# Tuning an antibody against Ybl77

The target is Ybl77, a protein from Enterobacteriaceae, and the sequence shown may be one domain of it. Its site spans helices and neighboring loops.

Target sequence: MKKVFTQEEREKIKRQVVELVRQSGRETLRQLEAKTGATRYLLSVLARELVASGDVYNSGYGLFPSEQARKDWQNARKKTIKGKGEKTGCG

Starting antibody Fv: VH: QVQLVQSGAEVKKPGASVKVSCKASGYTFTSYFMHWVRQAPGQGLEWIGYINAKNGLKYYNQKFKNRVTMTRDTSTSTAYMELSRLRSEDTAVYYCARAPIIPSPSGFYMDIWGQGTTLTVSS VL: DIQMTQSPSSLSASVGDRVTITCKASQSNDDTFYPFYNWYQQKPGKAPKLLIYATSNLQSGVPSRFSGSGSGTDFTLTISPVQAEDFATYYCQQDNLNMTTFGAGTKLELK

Predicted structure:
């Protein structure tokens, strides 16, 4: 039997998702499931509402606080993949 | 009745821009996304993007991100799509289609479509 | 990028037949949210018409000979029995939050 959540419980989970995304900068569905205890189905429904309101930004890499946050994350990831020259001769 | 009426056919040269309008009537405009979908002659449907009519938030297919702009005017219940730097392969019928913002269960299904706007891009 | 593989690209049928059209999505993983799948019918010169939303829900005014099913990444549209007015092109669509993708289409032709 599918668990029924009240509107108040759904709103609480939505606030929790937004706070988690803001604090961590990126949350995947697996991470949110583990942190909230909500099912993947419920989180997917609630995420649709949060994306529609603009409270989070969805991408193939998870939920971000904004599109700019996703761009910043992705740019930082590209720099890590390309590697960085380290200055080793300082004195 | 619920209806989406699009602006008329357009003929453009390569490099130009086009702005297609989609006027909604018979429903609460701000309760729906407006999607834009195109179809080249003899081809399938290609999603361009959507705009949230309530808050103006936009999402574009990456293919068009640098050439498309979607706007809406809530006072006239009209959505717009502008496509710039046109090429011959942009020749297509362009559709607007609404989708509910928050149904229960939530989903982005396009239940009402406009009649289509034919764009021809030729030298 | 989400990719949708729709098959077959075309098929011929007689009135009264049972036909099945399939869509397969590229596999989502733990990093993606639960997508919904929709089906549309399009006749020449006309806009698409919604048939099925969220995998299996019949849109209002659509005959019950249309049905949708599926799970995971495999989804089907079934028409049984096929009627003369059903000869058209059919598209699946994946709806994944702020992204959407259509299948390439299946043309159903009279045999």
């Amino acid at each position: 039997m599918k668990k029924v959540f009240t509107q108040e419980e759904r709103e609480k989970i939505k606030r929790q998702v937004v706070e988690l995304v803001r604090q961590s900068g990126r949350e995947t569905l697996r991470q949110l499931e583990a942190k909230t205890g909500a099912t993947r189905y419920l989180l997917s429904v609630l995420a649709r509402e949060l994306v529609a309101s603009g409270d989070v930004y969805n991408s193939g890499y998870g939920l971000f606080p904004s599109e700019q946050a996703r761009k910043d994350w992705q740019n930082a990831r590209k720099k890590t993949i390309k590697g960085k020259g380290e200055k080793t001769g300082c004195g | 009745q619920v209806q989406l009426v699009q602006s008329g056919a357009e003929v453009k040269k390569p490099g130009a821009s086009v702005k297609v309008s989609c006027k909604a009537s018979g429903y609460t405009f701000t309760s729906y996304f407006m999607h834009w979908v195109r179809q080249a002659p003899g081809q399938g449907l290609e999603w361009i993007g959507y705009i949230n009519a309530k808050n103006g938030l936009k999402y574009y297919n990456q293919k068009f991100k640098n050439r498309v702009t979607m706007t809406r005017d809530t006072s006239t219940s009209t959505a717009y799509m502008e496509l710039s730097r046109l090429r011959s392969e942009d020749t297509a019928v362009y559709y607007c289609a609404r989708a509910p913002i928050i149904p229960s269960p939530s989903g982005f299904y396009m239940d009402i479509w406009g009649q289509g706007t034919t764009l021809t891009v030729s030298s | 990028d989400i990719q949708m593989t729709q098959s077959p690209s075309s098929l011929s049928a007689s009135v009264g037949d049972r036909v099945t059209i399939t869509c397969k999505a590229s596999q989502s993983n733990d990093d993606t949210f639960y997508p919904f799948y929709n089906w549309y019918q399009q006749k020449p010169g006309k806009a698409p018409k919604l048939l099925i939303y969220a995998t299996s829900n019949l849109q209002s005014g659509v005959p019950s000979r249309f049905s949708g099913s599926g799970s995971g990444t495999d989804f089907t549209l079934t028409i049984s029995p096929v009627q003369a007015e059903d000869f058209a092109t059919y598209y699946c669509q994946q709806d994944n939050l702020n992204m959407t993708t259509f299948g390439a289409g299946t043309k159903l032709e009279l045999k």

Structures and binding effects here all come from computation, not experiment. Antibody residues are marked heavy or light and numbered sequentially along each chain. Each candidate is compared with the parent sequence, the best design so far.

## 1. Heavy I101P + heavy I102T

Is this candidate likely to gain or lose affinity? It is predicted to lose affinity.

In CDR-H3, heavy Ile101 only grazes target Ala52, and heavy Ile102 has no stable contact. The candidate cannot be placed reliably, and these sparse contacts do not explain the loss.

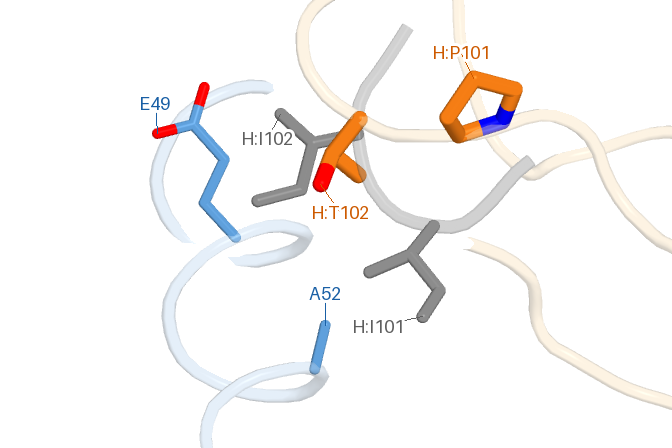
Heavy I101P + heavy I102T overlaid on the parent pose, with old side chains gray, new ones orange, and target Glu49 and Ala52 blue. These views use one predicted model apiece and draw its polar contacts as dashes; the description keeps to bonds found in a majority of the models.

## 2. Heavy K54S + heavy A99E + light F33W

Do these swaps hurt predicted binding? Yes, it suffers.

Light Phe33 nestles against target Leu29, Leu43, Ser44, Ala47 and Leu63, a mostly hydrophobic patch. Neither heavy position makes a steady contact beforehand. With the new pose uncertain, no single swap can be blamed.

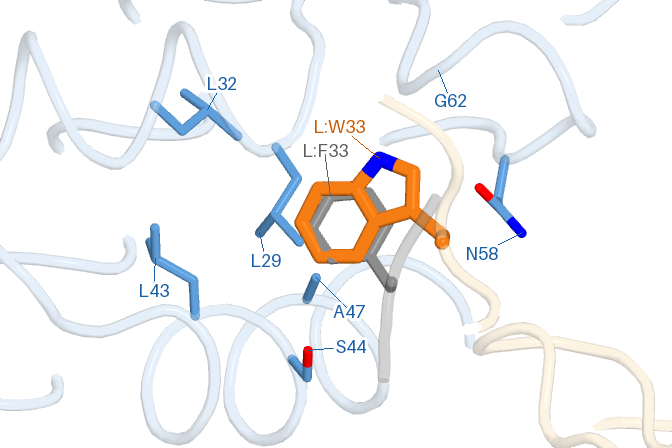
Light F33W with target Leu29, Leu43 and Ala47.

## 3. Light F33T + light P35E + light D95L

Is this an upgrade? No, a large predicted downgrade.

No dependable pose emerges. Threonine offers the hydrophobic patch less surface than light Phe33, and leucine cannot reproduce light Asp95's salt bridge to target Arg48. Either could matter, as could replacing light Pro35, which brushes that arginine.

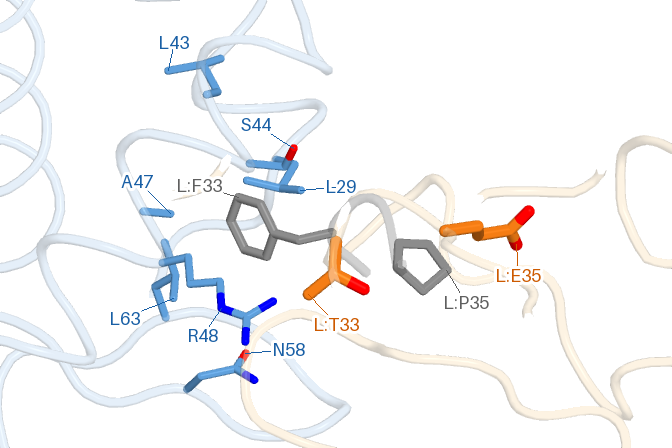
Light F33T + light P35E with target Leu29, Leu43 and Arg48.

## 4. Heavy P105I + light P35W

Does this pair tend to improve or spoil binding? It is predicted to spoil it.

Heavy Pro105 skims target Tyr41, and light Pro35 skims target Arg48. Neither replacement holds a contact, and light Asp95 loses its backbone hydrogen bond to target Arg48. The rigid prolines may help shape their loops.

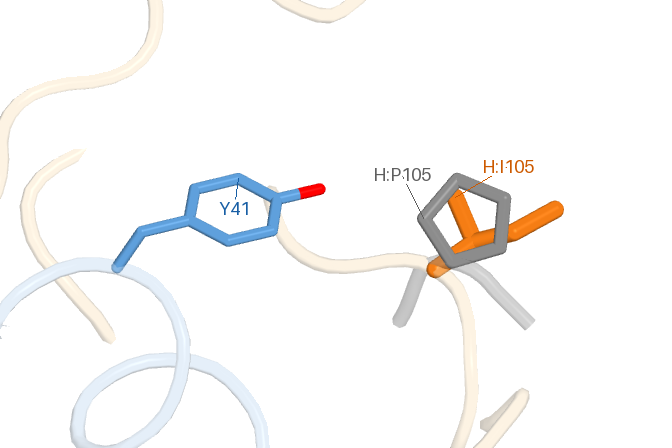
Heavy P105I with target Tyr41.

## 5. Heavy Y50F + light L97T

How do these swaps change engagement with the target? They weaken modelled engagement.

Light Leu97, in CDR-L3, rests against target Ala47, Arg48 and Asn58, while heavy Tyr50 just reaches target Val51. The smaller threonine or the missing tyrosine hydroxyl could be responsible, but the new pose is unresolved.

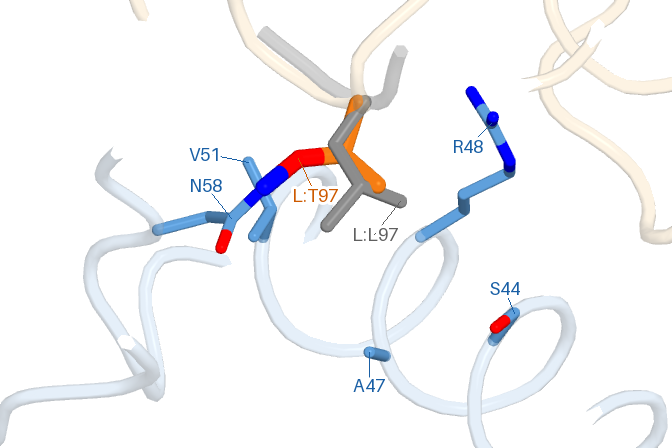
Light L97T with target Ala47, Arg48 and Asn58.

## 6. Heavy K54S + light T32S + light F33W

Is the result a stronger or weaker binder? Stronger, by prediction, and it becomes the parent sequence.

Light Trp33 covers the same patch as phenylalanine, with a larger ring system. Its backbone now hydrogen-bonds to target Arg40, as does that of light Ser32, whose predecessor only grazes target Leu29 and Gly60. Heavy position 54 still has no steady contact.

Candidate 2 shares two of these swaps, so the difference lies in adding light T32S, omitting heavy A99E, or both.

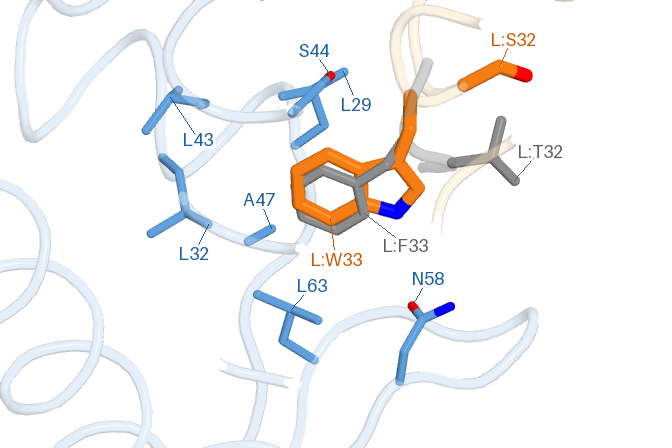
Light T32S + light F33W with target Leu29, Leu43 and Leu63.

## 7. Heavy N52V + light N96S

Is affinity likely to rise or fall? It is predicted to rise, and both swaps join the parent sequence.

Heavy Val52 trades asparagine's hydrogen bond to the target Ala52 backbone for nonpolar packing on that residue. Light Ser96 drops a faint contact with target Arg48.

The pose shifts. Heavy Phe33 meets target Arg48, heavy Tyr50 hydrogen-bonds to target Asn58, and heavy Ser54 bonds to the target Ala52 backbone. These gains plausibly outweigh some lost packing by heavy Tyr59 and light Asn98, though neither swap is isolated.

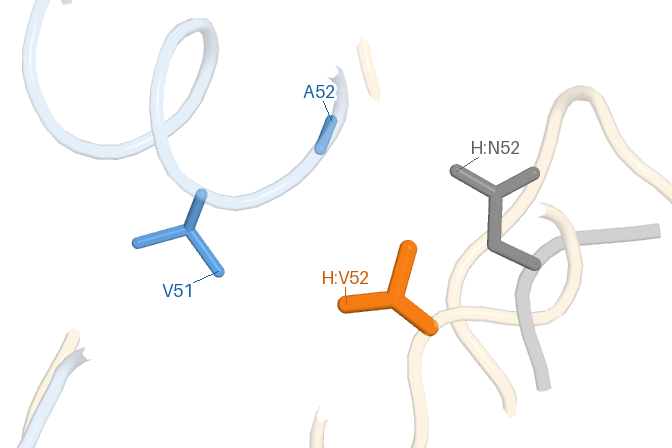
Heavy N52V with target Val51 and Ala52.

## 8. Heavy A99T + heavy I102V + light W33D

Does this combination harm binding? Yes, predicted binding suffers badly.

Aspartate puts a charge where light Trp33 meets the target's leucines, probably a costly mismatch. Heavy Ala99 and heavy Ile102 have little or no contact to lose. No reliable pose is available to confirm this reading.

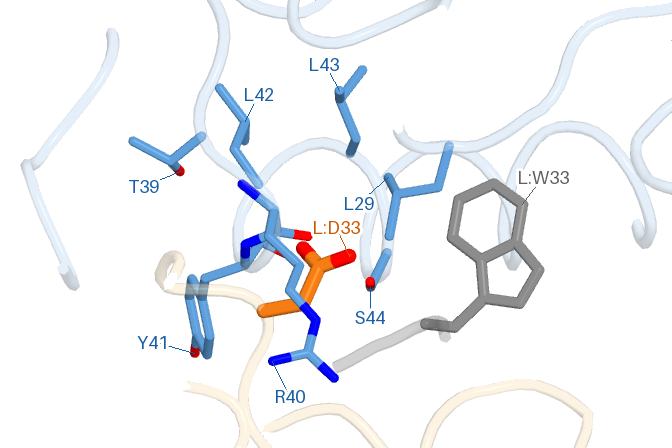
Light W33D overlaid on the parent pose, with target Leu29, Arg40 and Leu43.

## 9. Heavy F108E + light W33F + light Y34F

Is this candidate a step up? No, it is a steep step down in computed binding.

In a shifted pose, heavy Glu108 loses phenylalanine's packing on target Arg48 and forms no steady salt bridge. Light Phe33 only brushes target Leu29, and light position 34 moves its packing from target Arg40 and Tyr41 to Ser44. Light Phe33 covers the patch in the starting design, so ring size alone seems an insufficient explanation.

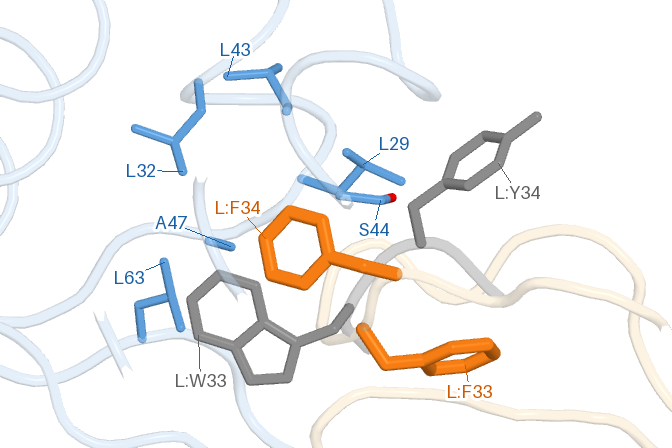
Light W33F + light Y34F with target Leu29, Leu43 and Ser44, the old binder overlaid on the new pose.

## 10. Heavy Y59W + light W33V + light N98S

Do these swaps improve binding or impair it? They are predicted to impair it greatly.

Light Val33 scarcely reaches target Leu29, and its neighbors lose backbone hydrogen bonds to target Arg40 and Ser44. Hydrophobicity without bulk may be inadequate here. Heavy Trp59 keeps only target Ser59 from tyrosine's footprint, while light Ser98 exchanges a bond to target Asn58 for one to the target Gly60 backbone.

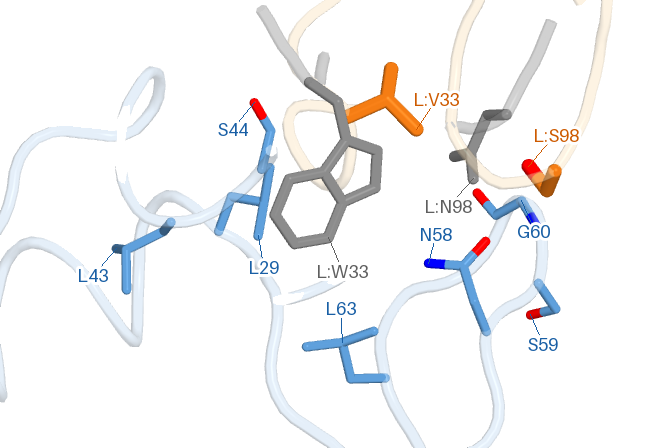
Light W33V + light N98S with target Leu29, Asn58 and Gly60.

## 11. Heavy F33D + light P35S

What happens to engagement with this pair? It is expected to weaken sharply.

Heavy Phe33, in CDR-H1, lies against target Arg48 and Ala52, while light Pro35 grazes target Arg40. Aspartate could attract arginine but probably cannot replace a broad ring. The candidate's placement remains uncertain.

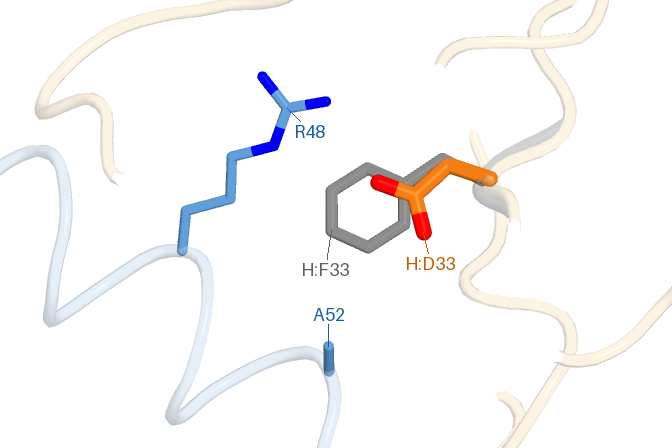
Heavy F33D overlaid on the parent pose, with target Arg48 and Ala52.

## 12. Heavy S54F + heavy N55Q

Would you call this binder stronger or weaker? Much weaker, as modelled.

Heavy Ser54 and heavy Asn55 both hydrogen-bond to the target Ala52 backbone, and neither replacement does. Heavy Phe54 leans on target Ser53, while heavy Gln55 keeps a bond to target Val51 and touches target Gly54. Light Asp31 also loses its salt bridge to target Arg30. Short polar side chains seem better matched to this stretch of backbone.

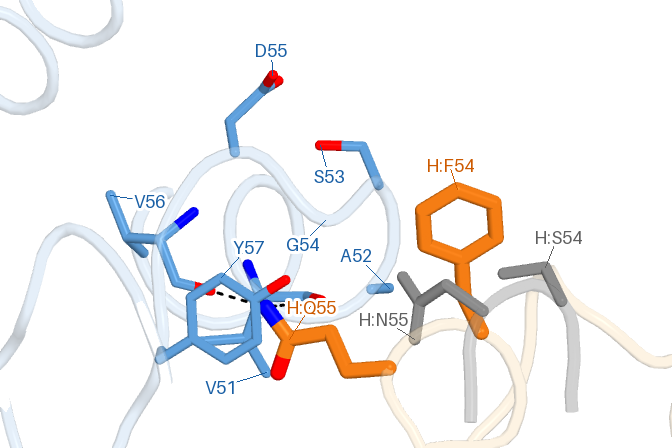
Heavy S54F + heavy N55Q with target Val51, Ala52 and Ser53.

## 13. Heavy Y59L + light D31E

Should this candidate gain or lose affinity? A large loss is predicted.

Heavy Tyr59 spans target Asn58, Ser59 and Gly60, whereas leucine merely skims the first. Light Glu31 keeps aspartate's charge but loses the salt bridge to target Arg30, suggesting that geometry matters too. The pose shifts, and CDR-H2 sheds hydrogen bonds.

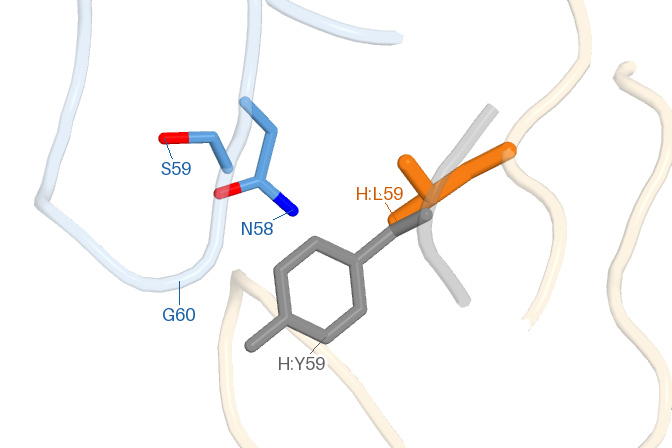
Heavy Y59L with target Asn58, Ser59 and Gly60.

## 14. Heavy S106R + light S32Y + light Y34K

Does binding suffer with these swaps? Yes, severely, in the prediction.

Light Tyr32 lacks serine's backbone bond to target Arg40. Light Lys34 retains contacts with target Tyr41 and Ser44 but also leaves that arginine, and heavy Arg106 only grazes target Tyr41. Added positive charge near target Arg40 may be unfavorable, and a new bond from heavy Tyr59 to target Gly60 does not compensate.

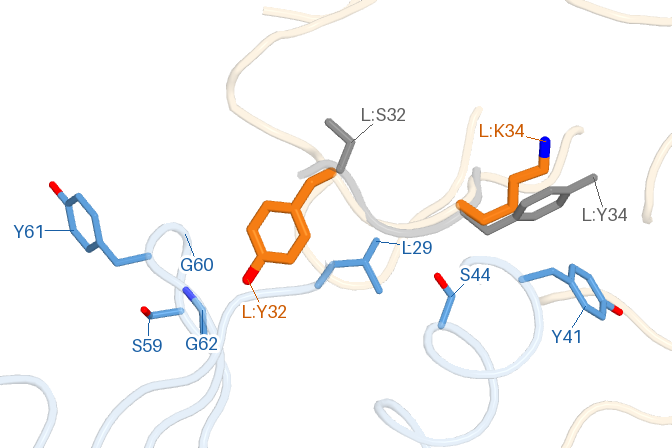
Light S32Y + light Y34K with target Leu29, Tyr41 and Ser44.

## 15. Heavy F33Q + heavy A99Q + light W33Y

Is this set an upgrade? No, it is a major computed downgrade.

Heavy Gln33 loses the ring's packing on target Arg48 and Ala52, and heavy position 99 stays marginal. Light Tyr33, though aromatic, hardly reaches target Leu29. The shifted pose gives light Asp31 new backbone bonds but costs CDR-H2 contacts, so the damage may involve both chains.

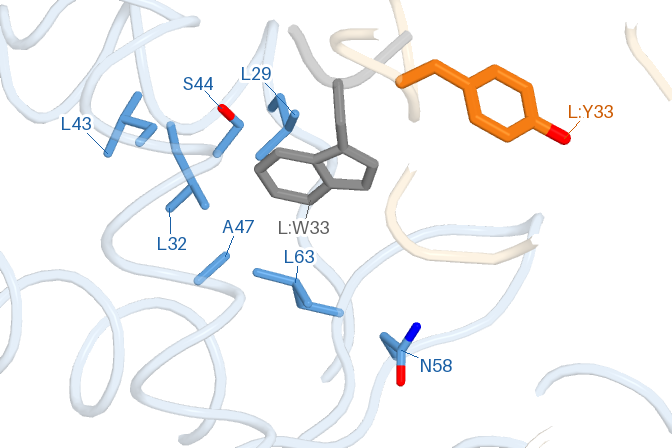
Light W33Y with target Leu29, Leu43 and Leu63.

## 16. Heavy S54D + light S32D + light L97A

Does this trio tend to help or spoil binding? It is expected to spoil it substantially.

Heavy Asp54 loses serine's bond to target Ala52. Light Ala97 makes a backbone bond to target Asn58 but gives up leucine's broad packing. Light Asp32 keeps its backbone bond and adds a bond to target Arg30, apparently too little to offset these losses as the pose moves.

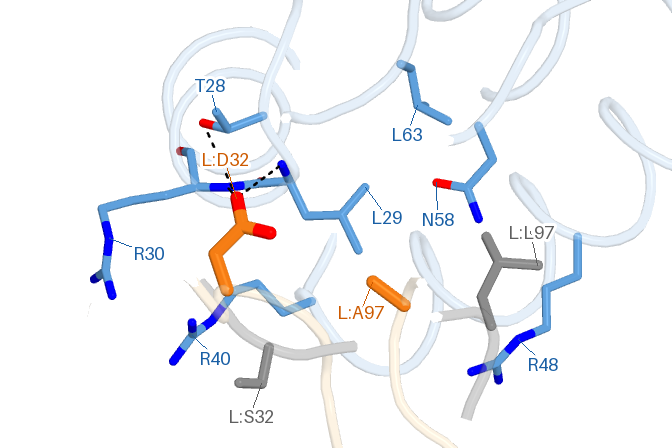
Light S32D + light L97A with target Arg30, Arg40 and Asn58.

## 17. Heavy N55L + heavy Y59S + heavy G107A

How does engagement respond here? Modelled engagement becomes far weaker.

Heavy Leu55 touches target Ser53, but its nonpolar side chain cannot replace asparagine's bonds to the target Val51 and Ala52 backbone. Heavy Ser59 loses tyrosine's packing, and heavy Ala107 loses a glancing contact with target Arg48. The CDR-H2 losses are a plausible cause, although heavy Pro100 also stops bonding to that arginine.

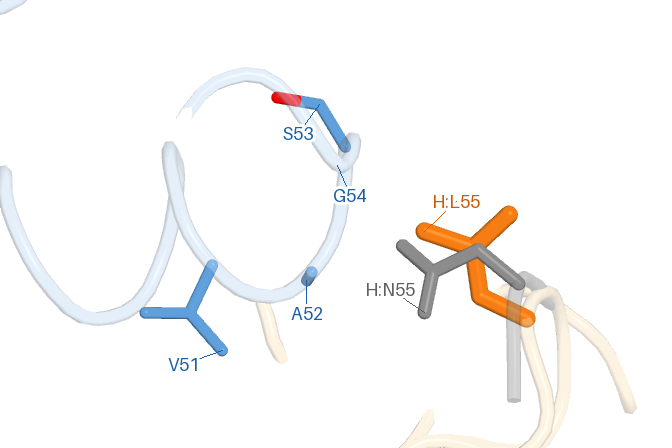
Heavy N55L with target Val51, Ala52 and Ser53.

## 18. Heavy L57D + heavy P105E

Does this pair make a stronger or weaker binder? A far weaker one is predicted.

Heavy Leu57 sits against target Val51 and Tyr57, a surface probably ill suited to aspartate. Replacing heavy Pro105 may also disturb its backbone bond to target Tyr41. Without a trustworthy pose, both remain inferences.

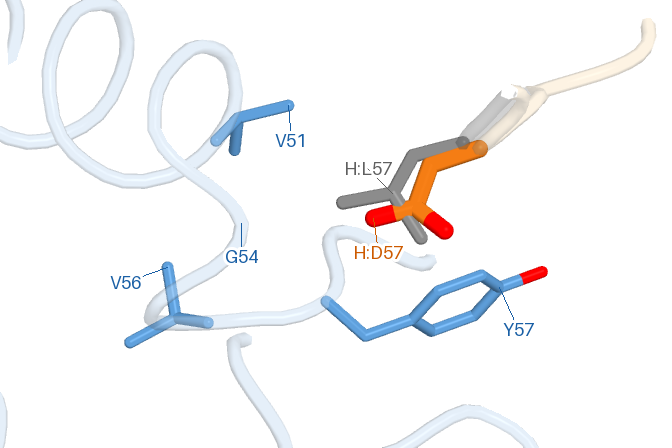
Heavy L57D overlaid on the parent pose, with target Val51 and Tyr57.

## What Ybl77 wants from a binder

The best design is candidate 7, carrying heavy N52V + heavy K54S + light T32S + light F33W + light N96S. Its predicted binding is far better than the starting design's, with moderate confidence in the modelled interface.

Final sequence: VH: QVQLVQSGAEVKKPGASVKVSCKASGYTFTSYFMHWVRQAPGQGLEWIGYIVASNGLKYYNQKFKNRVTMTRDTSTSTAYMELSRLRSEDTAVYYCARAPIIPSPSGFYMDIWGQGTTLTVSS VL: DIQMTQSPSSLSASVGDRVTITCKASQSNDDSWYPFYNWYQQKPGKAPKLLIYATSNLQSGVPSRFSGSGSGTDFTLTISPVQAEDFATYYCQQDSLNMTTFGAGTKLELK

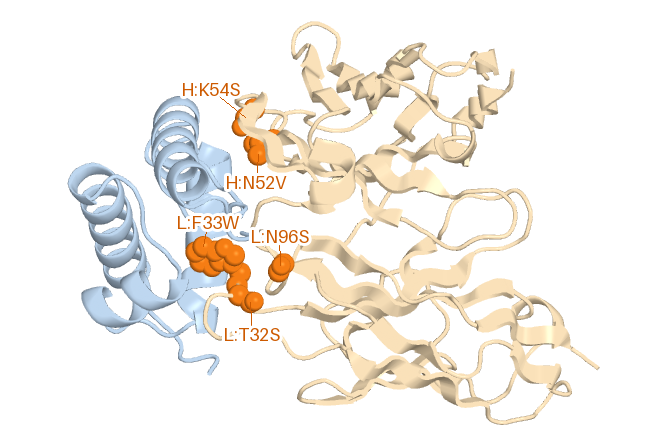
The final complex, with the target pale blue, the binder pale orange and side chains changed from the start as orange spheres.

On the light chain, the predictions favor a large, mostly nonpolar ring at position 33, tryptophan in the best design, against target Leu29, Leu43 and Leu63. Around it, light Asp30 and Asp31 pair with target Arg30, while light Ser32 and Tyr34 offer backbone bonds to target Arg40 and Ser44. Light Leu97 adds hydrophobic packing.

On the heavy chain, they favor aromatic Phe33 and Phe108 against target Arg48, nonpolar Val52 and Leu57 against target Ala52 and Val51, and short polar Ser54 and Asn55 for the target's backbone. Heavy Tyr50 and Tyr59 engage the loop around target Asn58.

Because every candidate combines swaps, rules for single positions remain tentative. The predictions disfavor shrinking or charging the packing residues, enlarging the short hydrogen-bonding ones, replacing loop prolines, and trading a ring for an acid merely because a target arginine is nearby.